The starting design is a nanobody against a dynein light chain from Digenea, and it sits mainly on the target's helices.

Target sequence: MDRSYGRALRSMNDRVNTCIVKCVDMSEEMQQEAIAVSTTALQEYNIEKDIAKYIKKEFDKQYGPPWHCIVGRNYGSYVTHEVNHFIYFYSGQTAILLFRSG

Starting nanobody: QVQLQESGGGSVQAGGSLKLSCAASGRTRTFINIGWFRQAPGQDREFVATINVLGITKYADSVKGRFTISRDNAKNTGYLQMNSLKPEDTAVYYCAARGPGSRLPPGEYDYWGQGTQVTVSS

The predicted pose of the binder on its target:
């Protein structure tokens, strides 16, 4: 089981405007929430783990636990998720995986 | 408290251009939507343009092709580039924004600015 301990992402904040959704099973409204919450997280925190923690906690609050979030660069993933509760997207070079499963 | 502040308004001759900006005071979470509305004296406030956090836009028919809405998600700032202005565009322009986690119905806005006057003389 790997926990993400990220590098500082200060330069990545300048690339937030290039969000690209790669894979989604999520309503349009929830997608917009995910992008907005993640944009805030990328500005407030420099460490990938702290960014992921912020996003997960906001989604737990808004939509109910248990959400999971992984933030980083150049990683593979394979997860089981609840229907309509999965998004994987890039903000600049940062990949963000957010899903509900449990 | 989130307060929106418009800037960039003023007077211009017909055919001219203005660029409006909308910024939030203090620390704010990234907005879901940013929109522009306008109100001429004696008229109802009307929709001008909106842009969501993914960059998808919508325009009123009366401004299509002449106005361009944009945003900078990192700065949480919205912009309205107004080209080929007509006297009919004269109005107070209001910025509006919808925050994350809003419980308002879709298409409604949590925050409103005080407005900036745009006057287009013939």

Numbering runs sequentially along each chain, without an antibody scheme. All structures and binding effects here are computed, and none has been measured.

In CDR1, R27 and R29 form salt bridges with the target's E44 and E58, T30 hydrogen-bonds to its T40, and I32 rests against its Q32 and E33. CDR2 covers the target's Q32, I35 and A36, while the backbone of G101 in CDR3 hydrogen-bonds to its E33. Each mutant is compared with the reference, the best design so far.

What does T30->A + P100->R do? Predicted binding is much weaker, and no reliable pose emerges. Alanine lacks the hydroxyl that T30 offers the target's T40, and arginine replaces a rigid CDR3 proline that grazes its E33. Either change could be responsible.

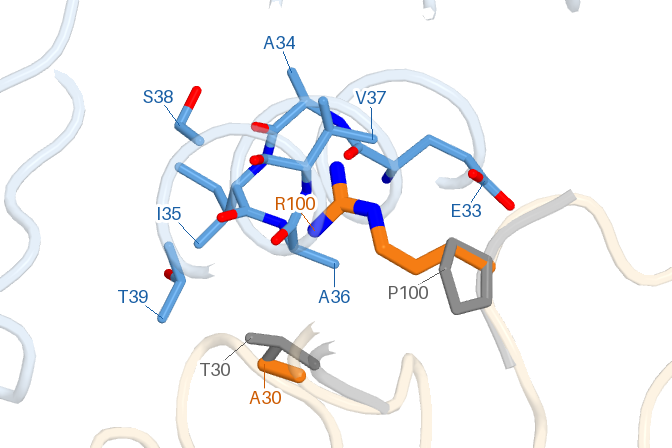
T30->A + P100->R laid onto the earlier pose near target E33, A36 and T39, with old side chains gray, new ones orange and target residues blue. These views use one predicted model apiece and draw its polar contacts as dashes; the text follows the consensus of the predictions, so the two can differ.

How does L104->R fare? It is computed to be favorable and becomes the reference. Neither side chain at this CDR3 position holds a steady contact with the target, so the contacts leave the gain unexplained.

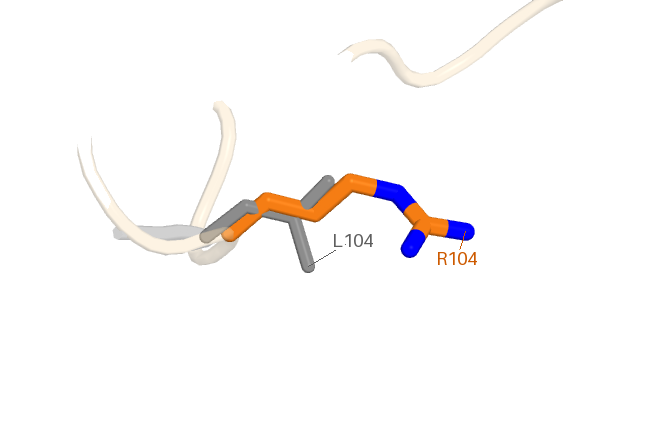
L104->R, with no target residue close enough to draw.

What comes of G101->F + P106->E in CDR3? Predicted affinity is much higher, and both changes are carried forward. F101 keeps the backbone hydrogen bond and lays its ring against the target's E33, V37, F59, Q62 and Y63, a partly hydrophobic patch suited to an aromatic group. E106 brings a like charge near the target's E29, which also gains a salt bridge from binder R98 and contact with I32. The ring is the likelier source of the gain, though this mutant cannot separate the changes.

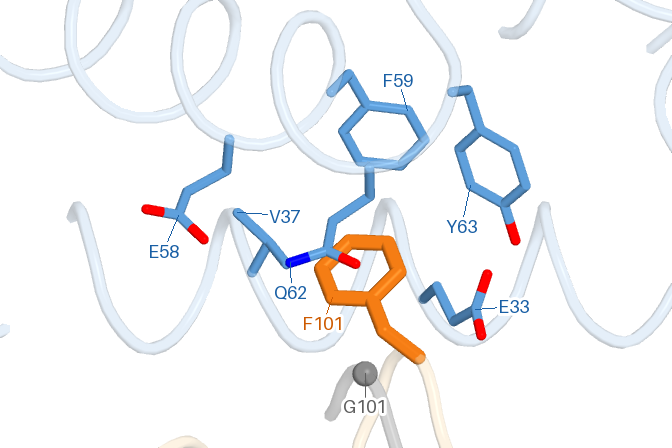
G101->F with target E33, V37, F59, Q62 and Y63.

And L54->G + F101->W? Predicted binding is weaker. Tryptophan covers the same patch and adds a hydrogen bond to the target's E58, but glycine in CDR2 nearly loses contact with its I35, and the binder's R98 salt bridge disappears. The cost could lie with either change.

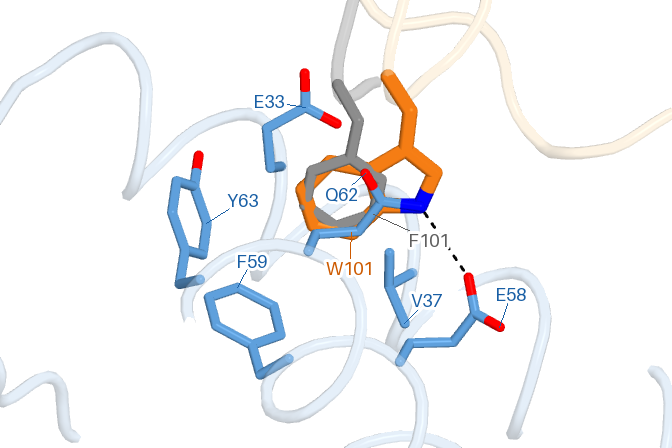
F101->W with target V37, E58, F59 and Y63.

What happens with T30->L + V53->Y? The pair is computed to be strongly unfavorable. Leucine still meets the target's A36 and T39 but cannot make the side-chain hydrogen bond to its T40. Tyrosine loses valine's contact with target A36, and neighboring L54 leaves target I35. Larger side chains may fit poorly against this helix.

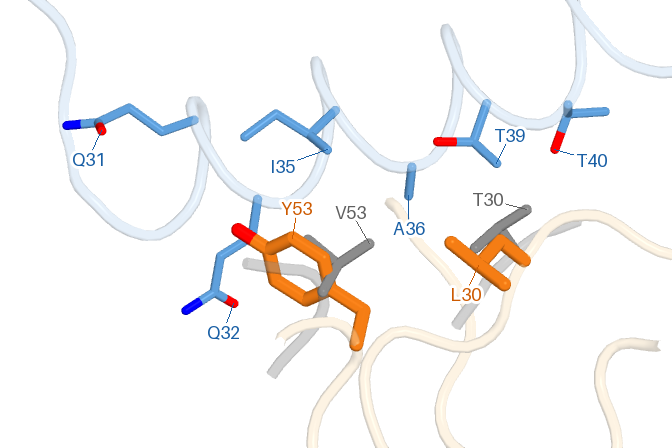
T30->L + V53->Y with target Q32, I35, A36, T39 and T40.

What is the effect of F101->V? Predicted affinity is far lower. The backbone hydrogen bond survives, but valine nestles against only the target's Q62, giving up V37, F59 and Y63. Hydrophobic character without the ring's reach appears insufficient.

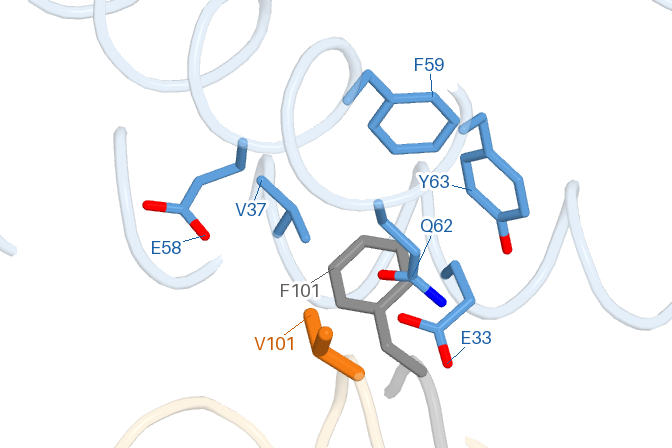
F101->V with target V37, F59, Q62 and Y63.

How does N33->T in CDR1 compare? Predicted binding is stronger, and this mutant becomes the reference. Asparagine has no lasting target contact, and threonine merely brushes the target's Q32. Its branched side chain might steady the loop, but the contacts say little.

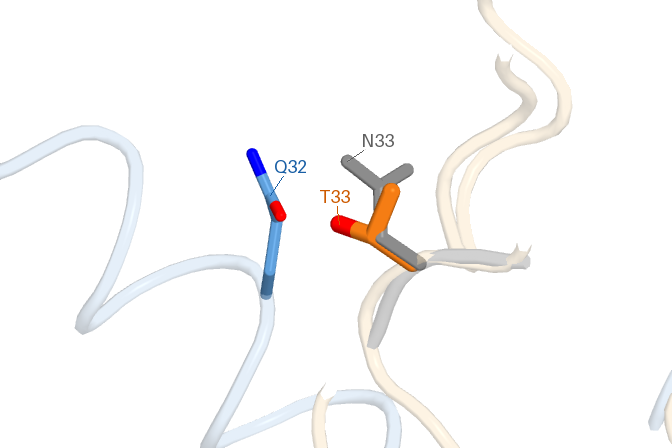
N33->T beside target Q32.

What about R29->G + N52->H? Predicted affinity is lower. Glycine gives up the salt bridge to the target's E58. Histidine stays against its Q32, but neighboring V53 loses target A36. Both the missing charge and the bulkier CDR2 residue are plausible causes.

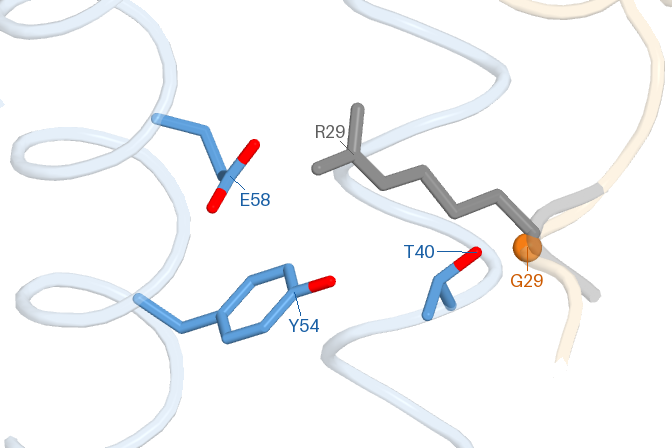
R29->G with target T40, Y54 and E58.

What does S102->R bring? Predicted binding is far weaker. This CDR3 serine skims the target's E33, yet arginine finds no steady partner despite that nearby acid. Framework residues D72 and N73 also lose hydrogen bonds to the target's N17 and V16, suggesting that the long side chain disturbs how the binder sits.

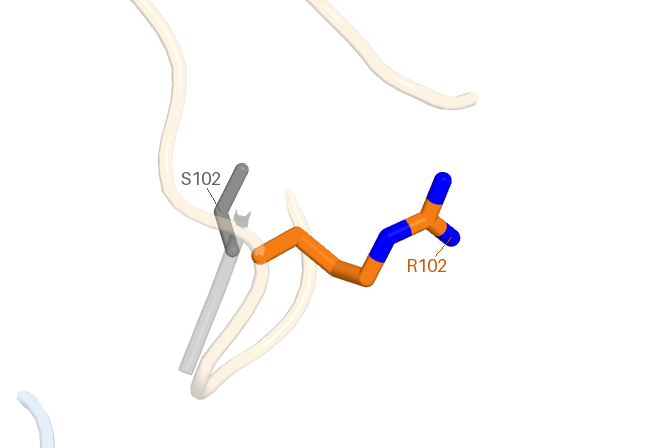
S102->R, with no target residue near enough to show.

How does N52->Y turn out? It is computed to be unfavorable. Tyrosine touches the target's Q32 as asparagine does, and binder L54 gains contacts with its V21 and Q32, but framework N73 loses its hold on target V16. A ring here may trade one set of contacts for a less useful one.

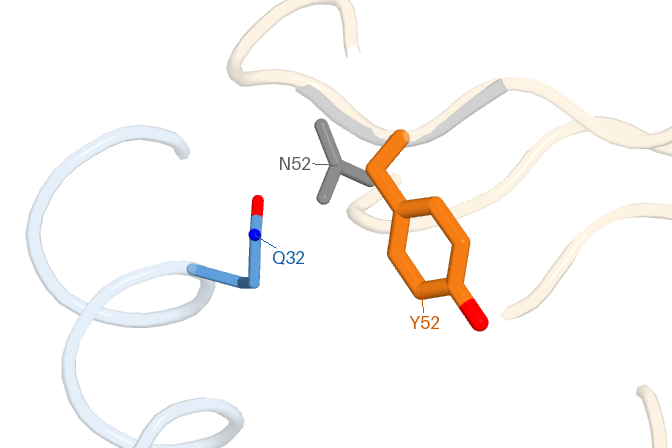
N52->Y beside target Q32.

What follows from F31->T + R98->L? Predicted affinity is much lower. Binder position 31 only grazes the target's A36 with either residue, while leucine cannot form R98's salt bridge to its E29. The pose shifts, perhaps through the lost charge pair, perhaps because F31 supports CDR1.

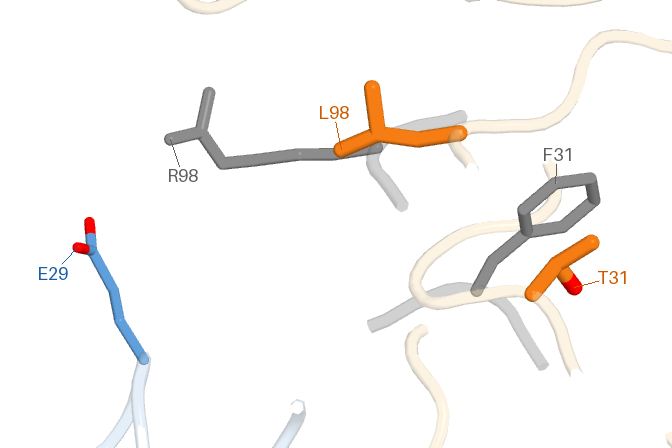
F31->T + R98->L with target E29.

And T30->R + P100->G? This mutant is computed to be highly unfavorable. Arginine hydrogen-bonds to the target's Q43 but abandons threonine's bonds to its T40. Glycine gives up proline's snug fit against target E33 and V37. Both losses could contribute.

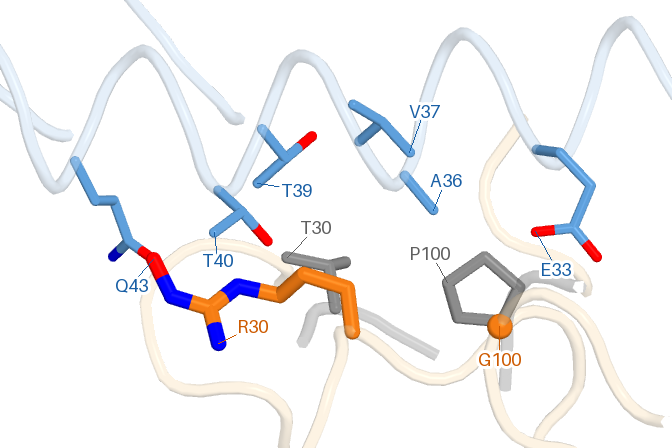
T30->R + P100->G with target E33, V37, T40 and Q43.

What does R27->N + I32->D do? Predicted binding is much weaker, and the binder's placement becomes uncertain. Asparagine lacks the charge that pairs with the target's E44. Aspartate puts an acid where isoleucine lies against its E29, Q32 and E33, so repulsion is plausible, though neither change is isolated.

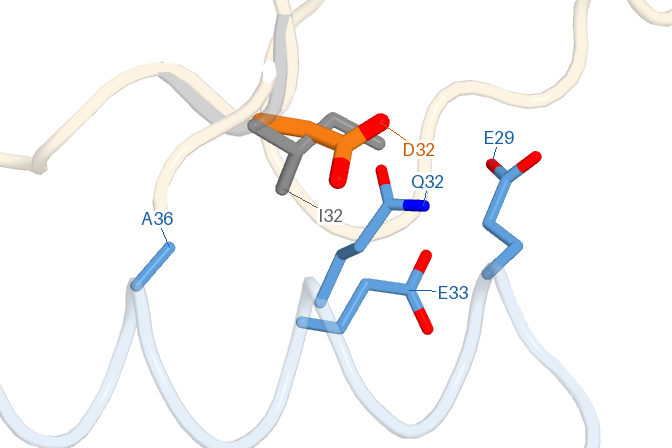
I32->D laid onto the earlier pose, with target E29, Q32, E33 and A36.

How does R98->H fare? Predicted affinity is lower. Histidine, shorter and mostly uncharged, loses the salt bridge to the target's E29, and binder I32 also parts from that glutamate. As with leucine, the result suggests that this position needs a long, positive side chain.

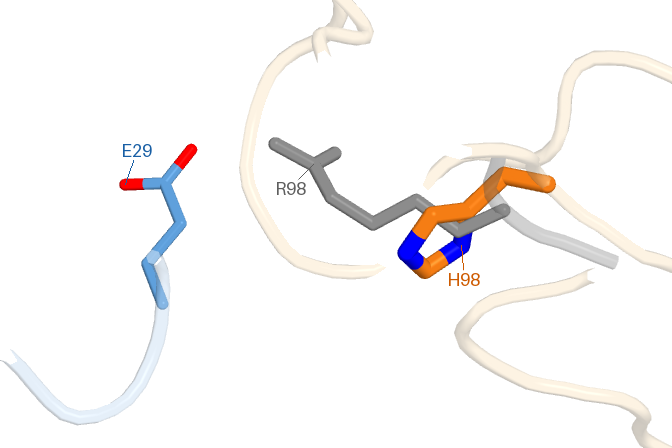
R98->H with target E29.

What comes of I32->S + E106->A? The combination is computed to be unfavorable. Alanine removes the like charge near the target's E29, and binder T33 gains a hydrogen bond to its Q32. Serine, however, makes only glancing contact where isoleucine fits closely, a loss that may outweigh both.

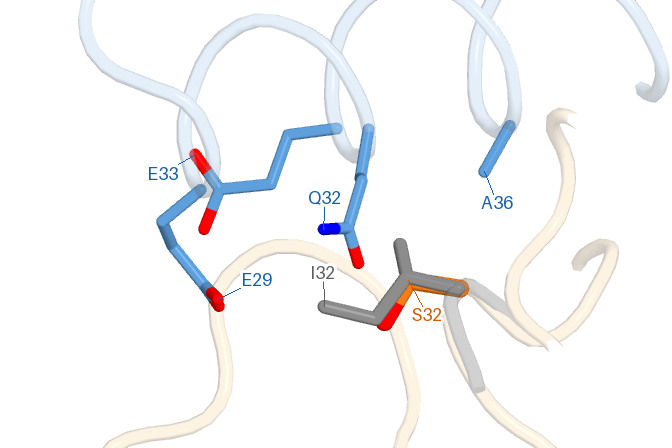
I32->S with target E29, Q32, E33 and A36.

What about P100->G alone? Predicted binding is weaker. Glycine leaves the target's V37 and hardly reaches its E33, and its flexibility may loosen the loop that presents F101. The drop is smaller than with T30->R + P100->G, implying that T30->R carries its own cost.

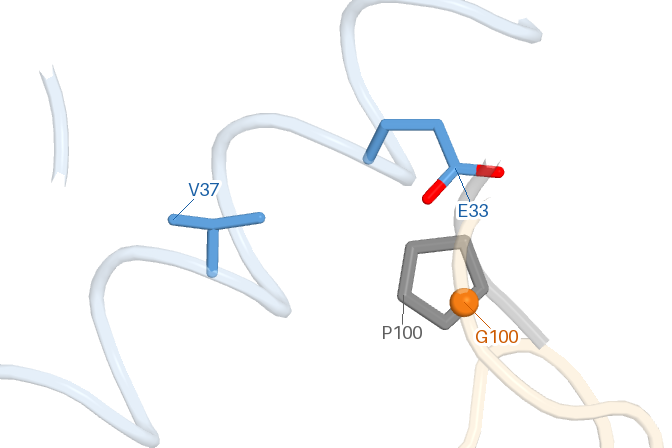
P100->G with target E33 and V37.

What happens with F101->R? Predicted affinity is far lower. Arginine keeps the backbone hydrogen bond and forms a salt bridge with the target's E58, but it approaches the like charge of its K61 and loses V37, F59 and Y63. A charge pair seems a poor substitute for covering that patch.

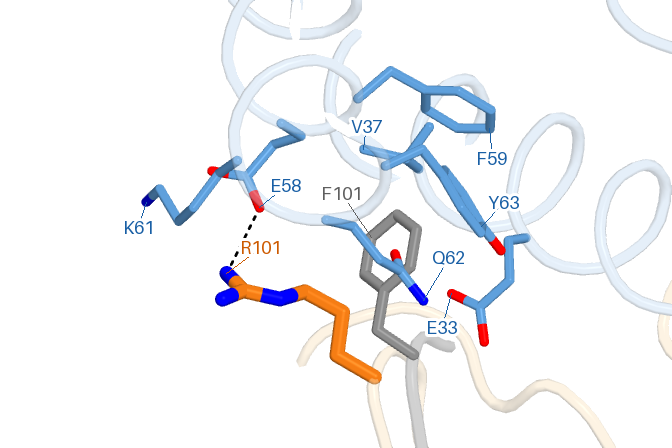
F101->R with target V37, E58, F59, K61 and Y63.

How does R27->D compare? Predicted binding is about the same, and the reference stays. The salt bridge to the target's E44 disappears and aspartate finds no regular partner, so that bridge probably contributes little. This points toward I32->D as the main cost in R27->N + I32->D.

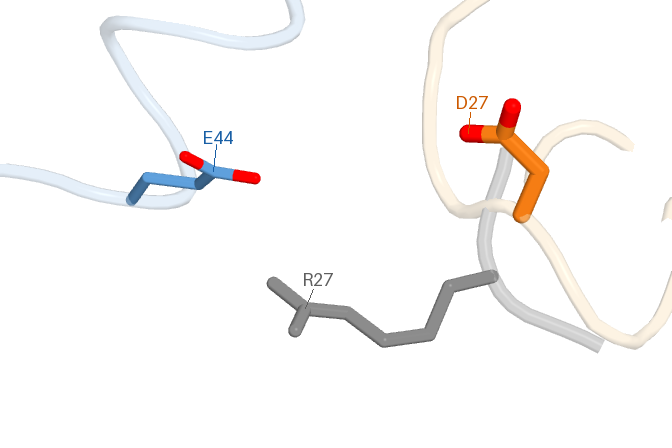
R27->D with target E44.

The best design overall carries N33->T + G101->F + L104->R + P106->E. Its predicted binding is much stronger than that of the starting design, and its interface is modeled with confidence.

Final nanobody: QVQLQESGGGSVQAGGSLKLSCAASGRTRTFITIGWFRQAPGQDREFVATINVLGITKYADSVKGRFTISRDNAKNTGYLQMNSLKPEDTAVYYCAARGPFSRRPEGEYDYWGQGTQVTVSS

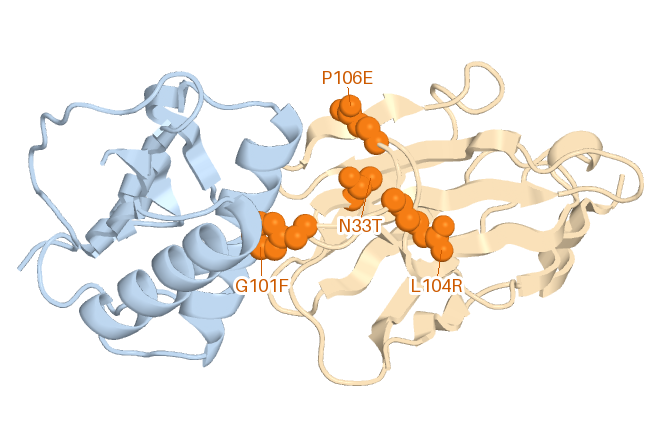
The final complex, with the target pale blue, the binder pale orange and the side chains that differ from the start as orange spheres.

What does this target want from a binder? The predictions favor an aromatic ring at binder position 101, over the target's V37, F59 and Y63, with proline before it and a small serine after. They favor arginine at 98 for the target's E29, threonine at 30 for its T40, and a compact asparagine at 52. Hydrophobic I32, V53 and L54 along the target helix and the R29 salt bridge also look worth keeping, though they are altered only in pairs. T33 and R104 are favored for reasons the contacts do not reveal, the contribution of E106 is unresolved, and position 27 tolerates charge reversal.

The predictions disfavor valine or arginine at binder position 101, glycine at 100, rings at 52 and probably an acid at 32. Although the target offers several glutamates, adding arginine at 30, 101 or 102 is computed to be unfavorable, so a close fit appears to matter more than extra positive charge.